The target is a Tox-REase-7 domain-containing protein from Pseudomonas, possibly just one domain of it, with this sequence: MKFDGIEDINGITLIDRKTALTTFDKQIQSVQRVSAALKQNPGVKAVFEFPNQKAADRATDILVEQNIRNISVRVAP

Its binding site joins a helical face, including Q53, D57, T60 and D61, to a strand running from S72 to V75. Further strands contribute E7, T13, K45 and V47, and loops complete the surface.

Our binder is a nanobody, which starts as: QVQLQESGGGLVQAGGSLRLSCAASGNIFRFHFMGWYRQAPGKEREFVAGIDNIDITNYADSVKGRFTISRDNAKNTVYLQMNSLKPEDTAVYYCAVSRYLDLSGRRAPPYWGQGTQVTVSS

Folding the sequences together gives this model.
């Protein structure tokens, strides 16, 4: 998993710009590995950015389904 | 459904402080962004401050350095500490929840509180 940008005000915030998040096994495994790594690194935060509301809505649903609460979603055109 | 209850508004002199609270209840599990908006008479509602599920905060330029948003996850409550208040901060302040921060600004939050009046006298 690659991150497209870093924002750092009071720690490290990793930004991953995505077109979409899907339920393919490889993507789910990658997101679960990111979530696990964040739990081991409390000073690091992660944000998934999507170009539109449809992609962000789907991503939010997937993260909720996977019980992942330590990754944030946003829309950034 | 989601219910939002604001409190903490009132009348205060310029330079004073107020702390707003918003308690969320209901089916809130997929609404990861909570924010404050305000609407002055004759103006459109504007974003003030928001906080997401990992405590990343966003502020309107007009309130940066004066307002601080925080949350208490155990209570599903967000707070807006408003310091150095100015007459131009006078507005009805609304709490809202949405699924995420939308930097496009094209989607309004689906759930809103009834609002709490803040009046700053000069």
């Amino acid at each position: 998993m690659k991150f497209d940008g870093i924002e750092d005000i009071n720690g490290i915030t990793l930004i991953d710009r995505k077109t979409a998040l899907t339920t393919f096994d490889k993507q789910i495994q990658s997101v679960q590995r990111v979530s696990a790594a964040l739990k081991q690194n409390p000073g690091v935060k992660a944000v998934f950015e999507f170009p539109n509301q449809k992609a962000a809505d789907r991503a939010t649903d997937i993260l909720v389904e996977q019980n992942i609460r330590n990754i944030s979603v946003r829309v950034a055109p | 459904q989601v219910q939002l209850q604001e409190s903490g508004g009132g009348l205060v002199q310029a330079g004073g402080s107020l702390r707003l609270s918003c308690a969320a209840s209901g089916n809130i599990f997929r609404f990861h962004f909570m924010g404050w908006y305000r609407q002055a008479p004759g103006k459109e509602r504007e974003f003030v401050a928001g906080i997401d599920n990992i405590d990343i905060t966003n502020y309107a330029d007009s309130v940066k350095g004066r307002f601080t948003i925080s949350r208490d996850n155990a209570k599903n409550t967000v707070y807006l500490q408003m310091n150095s208040l100015k007459p131009e901060d006078t507005a009805v302040y609304y709490c809202a929840v949405s699924r995420y921060l939308d930097l496009s600004g094209r989607r309004a939050p689906p759930y809103w509180g009834q609002g709490t009046q803040v009046t700053v006298s000069s």

Numbering is sequential along each chain and follows no antibody scheme. Every structure and outcome here is a computed prediction, with no measurement behind it. We compare each mutant with the reference, the best design so far.

In the starting binder, F29 in CDR1 rests against target V64, while I56 in CDR2 grazes target T13, K45 and V47. With F29L and I56R, would the complex be more or less stable? Far less stable, by prediction. R56 forms a salt bridge with target E7, but the binder shifts, and its N53 loses hydrogen bonds to the target backbone. That shift may explain the loss, though we cannot assign it to either substitution.

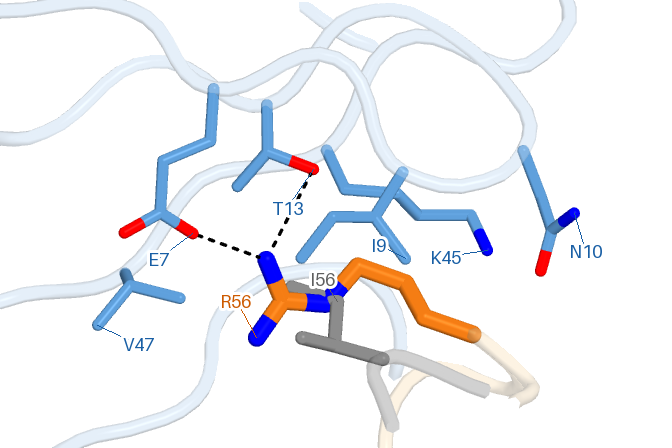
I56R near target E7, I9 and T13, with the old side chain gray, the new one orange and target residues blue. The close-ups each come from a single predicted structure, whose polar contacts are dashed; the discussion ignores those that don't recur across predictions.

Binder H32 only brushes target T60 and V64, and N58 has no steady partner. Does combining I56R with H32L and N58Y reduce predicted affinity? No, it raises it, and this mutant becomes the reference. L32 settles against target T60, S72 and V73, R56 again pairs with target E7, and Y58 stays free. Leucine plausibly suits that partly nonpolar patch better than histidine, and arginine at 56 is evidently compatible with improvement.

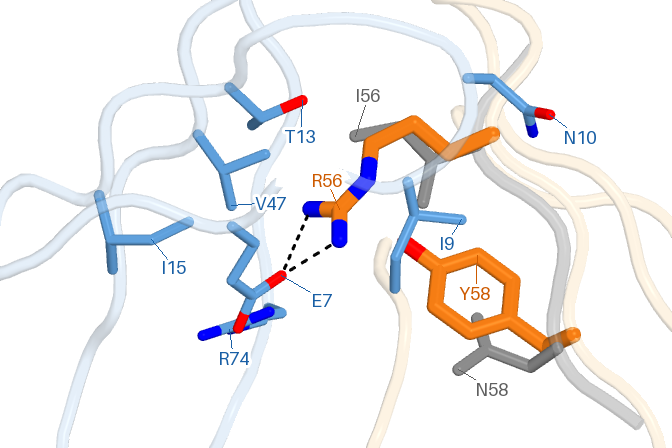
I56R and N58Y near target E7, I9, T13 and R74.

Binder F33 makes no lasting contact, while L101 in CDR3 lies against target R74 and pairs its backbone with V73 and V75. Do F33Y and L101H damage binding? They don't; predicted binding improves, and both carry forward. H101 keeps the same contacts, Y33 makes none, and R56 now reaches target V47. These small differences do not clearly explain the gain.

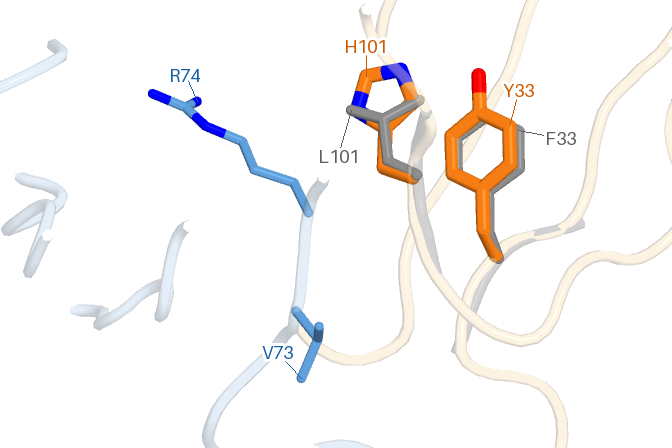
L101H and F33Y with target V73 and R74.

Binder L32 sits on target T60 and V73, and D52 skims S72. Binder I54 nestles among target K45, N70, I71 and S72. Would L32Y, D52I and I54L make the complex more or less stable? Much less stable, the prediction says, with no reliable pose. Tyrosine may crowd the patch, or leucine may fit differently from isoleucine, but we have no trustworthy contacts to check.

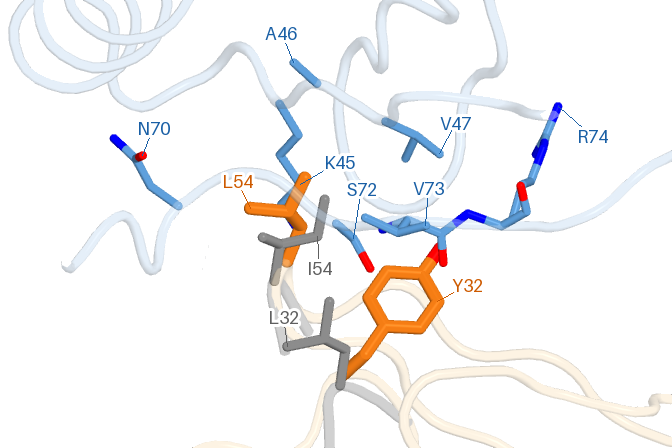
I54L and L32Y, laid onto the reference pose, near target K45, N70, S72 and V73.

Binder R56 pairs with target E7, and L103 leans on target R74 and A76 while bonding to the V75 backbone. Do R56E and L103S reduce predicted affinity? Yes, sharply. E56 finds target K45 instead, and S103 keeps the backbone bond but gives up the packing. A new salt bridge apparently cannot repay the combined losses.

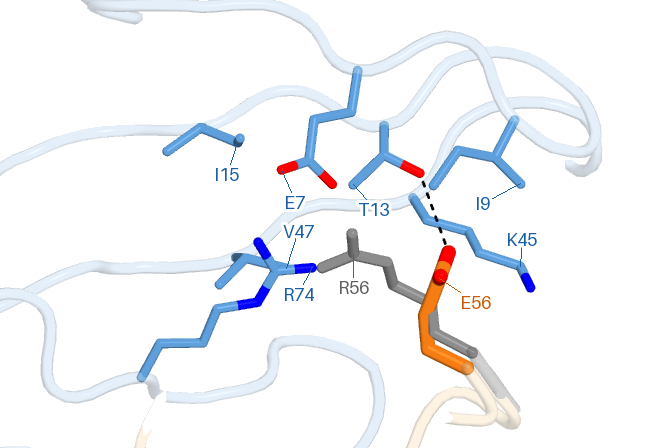
R56E among target E7, T13, K45 and R74.

Binder Y100 spans target Q53, A56, D57, V73 and V75, while I54 fills its niche by target K45 and I71. Do I54Y and Y100I damage binding? They do; modelled binding suffers badly, and no dependable pose emerges. Enlarging one closely packed side chain while shrinking another could spoil either fit.

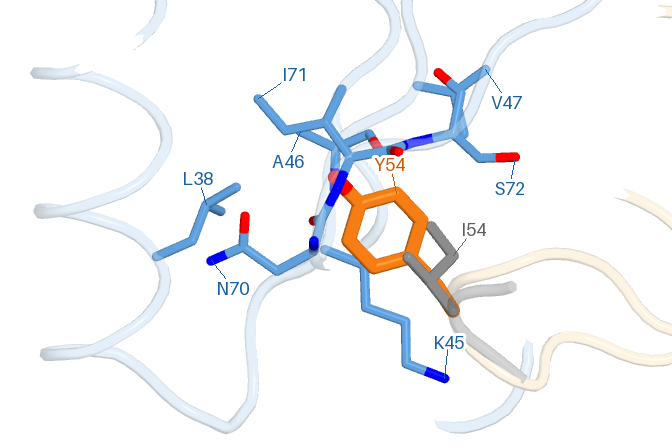
I54Y, laid onto the reference pose, near target K45, N70, I71 and S72.

Binder L103 touches target R74 and A76, and its neighbor S104 touches target P77. With L103M and S104D, is the complex more or less stable? It is predicted to be less stable. M103 keeps the R74 contact and the backbone bond but loses A76, and D104 finds no steady partner. Thinner packing may outweigh a new salt bridge between binder R30 and target D61.

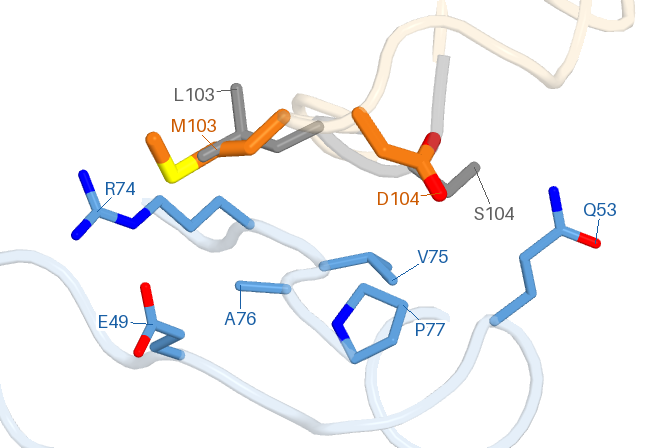
L103M and S104D beside target R74, V75, A76 and P77.

Binder N53 hydrogen-bonds to target S72 and the backbone of R69 and I71. Beside it is the closely packed I54, and F29 now rests on target R69. Do F29I, N53T and I54H lower expected affinity? Yes, greatly, leaving the binder without a convincing placement. Threonine may be too short to reproduce the amide's bonds, though either accompanying substitution could also be responsible.

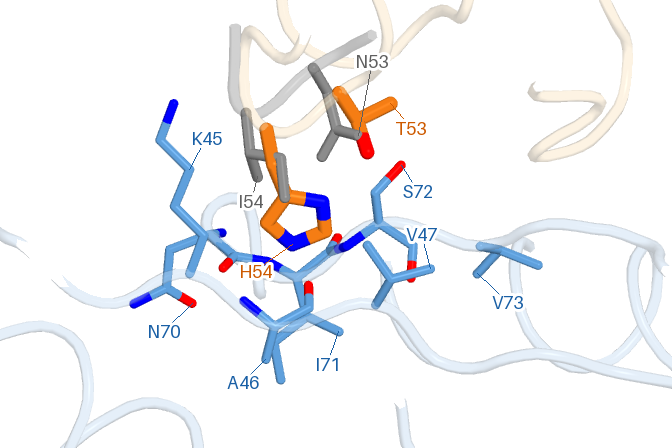
I54H and N53T, laid onto the reference pose, near target K45, N70, I71 and S72.

Binder D52 and Y58 lightly touch target S72 and I9, respectively, while L103 lies along the target strand. Do D52N, Y58T and L103Y harm binding? They do; predicted binding is far worse. N52 gains a hydrogen bond to target S72, but Y103 and T58 hold nothing, the pose shifts, and L32 loses its packing. Perhaps the strand edge cannot accommodate the bulky ring.

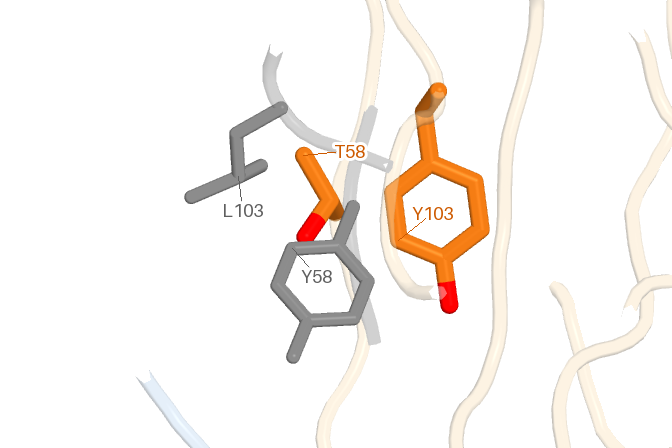
L103Y and Y58T, with the reference binder laid onto the mutant's pose.

Consider binder L103 again, with its packing and its backbone bond to target V75, along with R107, which rests on target Q53. Would L103P and R107S leave the complex more or less stable? More stable, by computation, and this becomes the reference. Both new residues merely graze the target, and proline has no backbone NH to donate. The contacts do not explain the gain; proline might stiffen CDR3 in a useful shape.

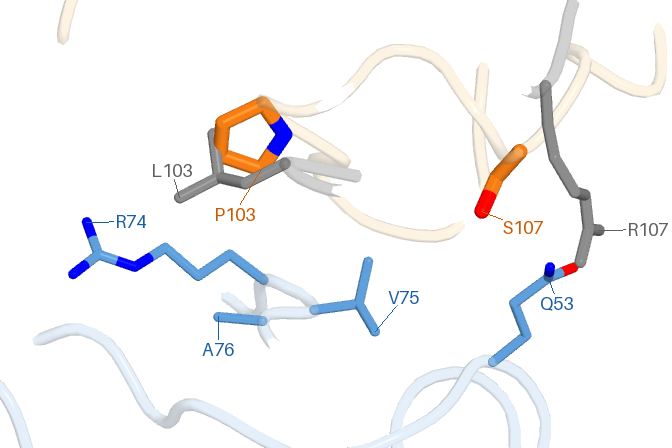
L103P and R107S near target Q53, R74, V75 and A76.

Back in CDR2, I54 occupies its niche, and R56 touches target E7, T13 and V47. Do I54L and R56M reduce predicted affinity? Yes, by a wide margin. L54 preserves the isoleucine's contacts, whereas M56 lies against target T13 and K45 with no salt bridge. As with R56E, losing the positive charge opposite E7 is a likely cost.

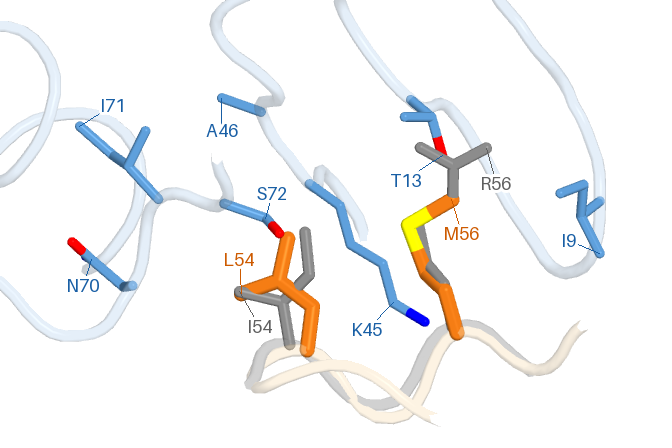
I54L and R56M near target T13, K45, N70 and S72.

Binder L32 presses on target T60 and V73, while P103 skims target R74 and V75 and R106 skims P77. Do L32I, P103S and R106H damage binding? They do, severely, in the model. S103 packs against target R74, but I32 largely withdraws from its patch and H106 has no partner. Side-chain branching at 32 may matter, as may the lost proline.

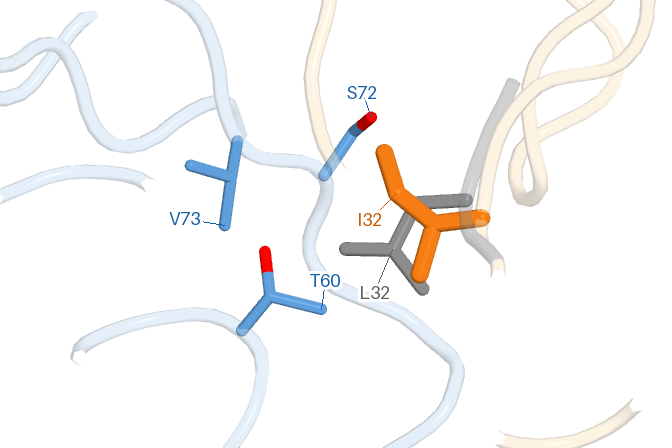
L32I beside target T60, S72 and V73.

Binder R99 forms salt bridges with target D57 and D61 and also contacts T60. Binder D55 and R106 only brush target K45 and P77. With D55P, R99W and R106H, would the complex be more or less stable? Far less stable, by prediction, and its pose is unresolved. Tryptophan cannot match the acidic pair's charge, and proline might also distort CDR2.

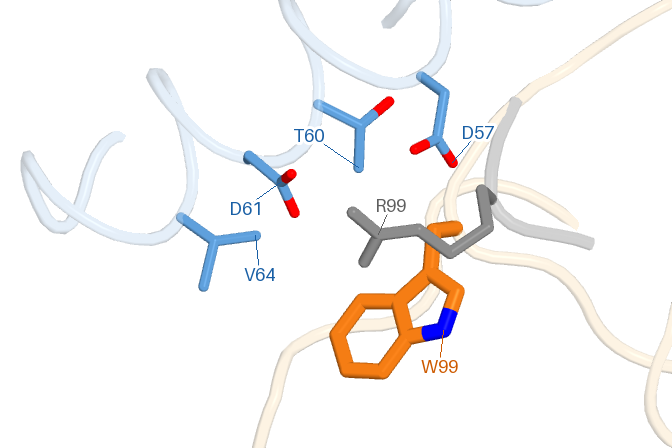
R99W, laid onto the reference pose, facing target D57, T60, D61 and V64.

Binder T57 scarcely reaches target N10, while H101 lies along target V73, R74 and V75. Do T57A and H101N reduce computed affinity? Yes, they reduce it. N101 retains the backbone bonds and packing, A57 has no steady contact, and F29 leaves target R69. The contacts at the substituted positions offer little explanation.

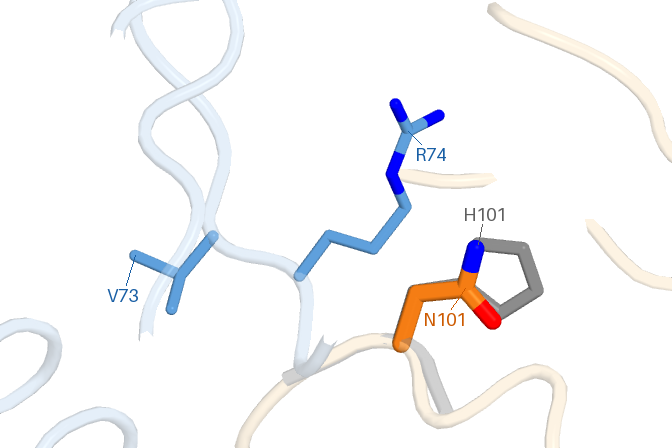
H101N beside target V73 and R74.

Binder F29 rests on target R69, N53 bonds to the same loop, and Y100 bridges the target's helix and strand. Do F29Y, N53L and Y100M hurt binding? They do; predicted binding falls steeply, with no credible pose. Leucine cannot make the amide's hydrogen bonds, and methionine lacks the broad ring, so either loss could contribute.

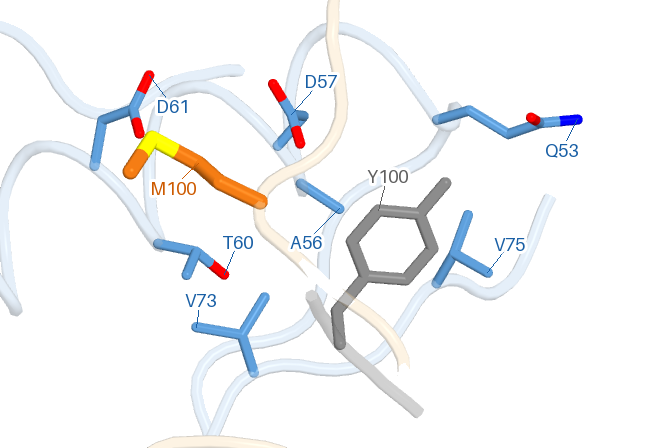
Y100M, laid onto the reference pose, among target Q53, A56, D57, V73 and V75.

Recall binder F29 on target R69, and R99 between target D57 and D61. Would F29L and R99I make the complex more or less stable? Much less stable, computationally, again without a reliable pose. Removing the charge is a plausible cause, but F29L also appears in an earlier poor mutant and may share the blame.

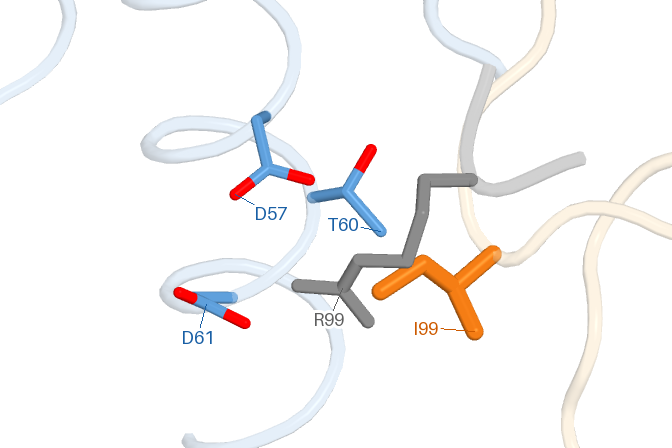
R99I, laid onto the reference pose, near target D57, T60 and D61.

Binder T57 has only a glancing contact with target N10, whereas Y100 reaches from the target helix to V73 and V75. Do T57Y and Y100R reduce predicted affinity? Yes, heavily. Y57 gains packing and a backbone hydrogen bond with target N10, but R100 retains only target Q53, and H101 loses its bond to target V73. This partly nonpolar surface seems to prefer a ring to a flexible, charged chain.

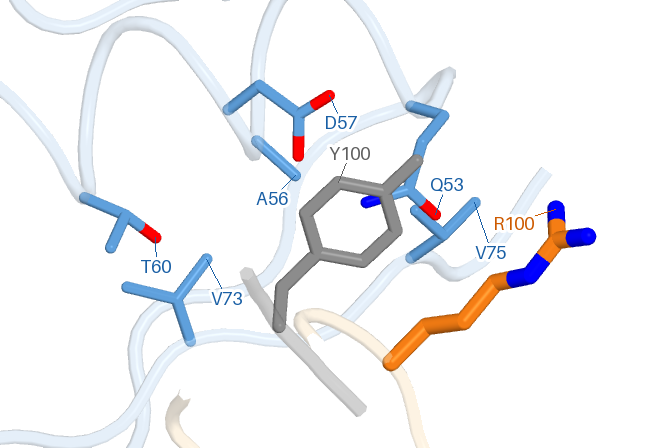
Y100R among target Q53, A56, D57, V73 and V75.

The best design therefore carries H32L, F33Y, I56R, N58Y, L101H, L103P and R107S. It has a confidently modelled interface and is predicted to bind far better than the start: QVQLQESGGGLVQAGGSLRLSCAASGNIFRFLYMGWYRQAPGKEREFVAGIDNIDRTYYADSVKGRFTISRDNAKNTVYLQMNSLKPEDTAVYYCAVSRYHDPSGRSAPPYWGQGTQVTVSS

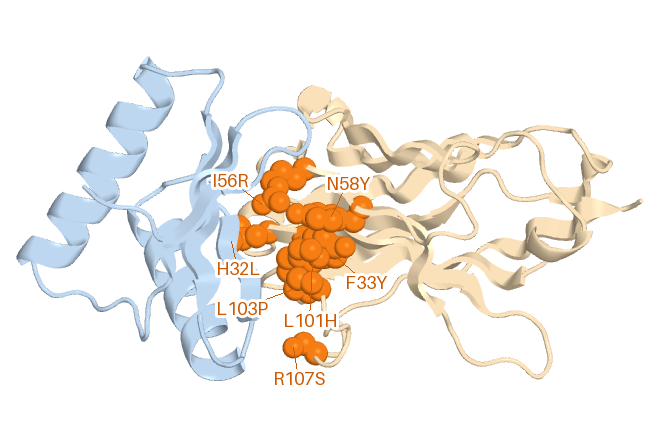
The final complex, with the target pale blue, the binder pale orange and side chains that differ from the start as orange spheres.

So what does this target want? Because the substitutions come in groups, each preference is an inference. In CDR3, the predictions favor arginine at 99 facing target D57 and D61, tyrosine's broad ring at 100 between helix and strand, and backbone pairing from histidine at 101 to target V73 and V75. Proline at 103 belongs to the best combination despite touching little.

In CDR2, they favor asparagine at 53 for hydrogen bonds to the target backbone, isoleucine at 54 for close packing, and arginine at 56 opposite target E7. In CDR1, they favor leucine at 32 against target T60 and V73, with phenylalanine retained at 29. They argue against removing the positive charge at 56 or 99, replacing the ring at 100, putting bulky rings at 32, 54 or 103, or trading these central contacts for new ones at the rim.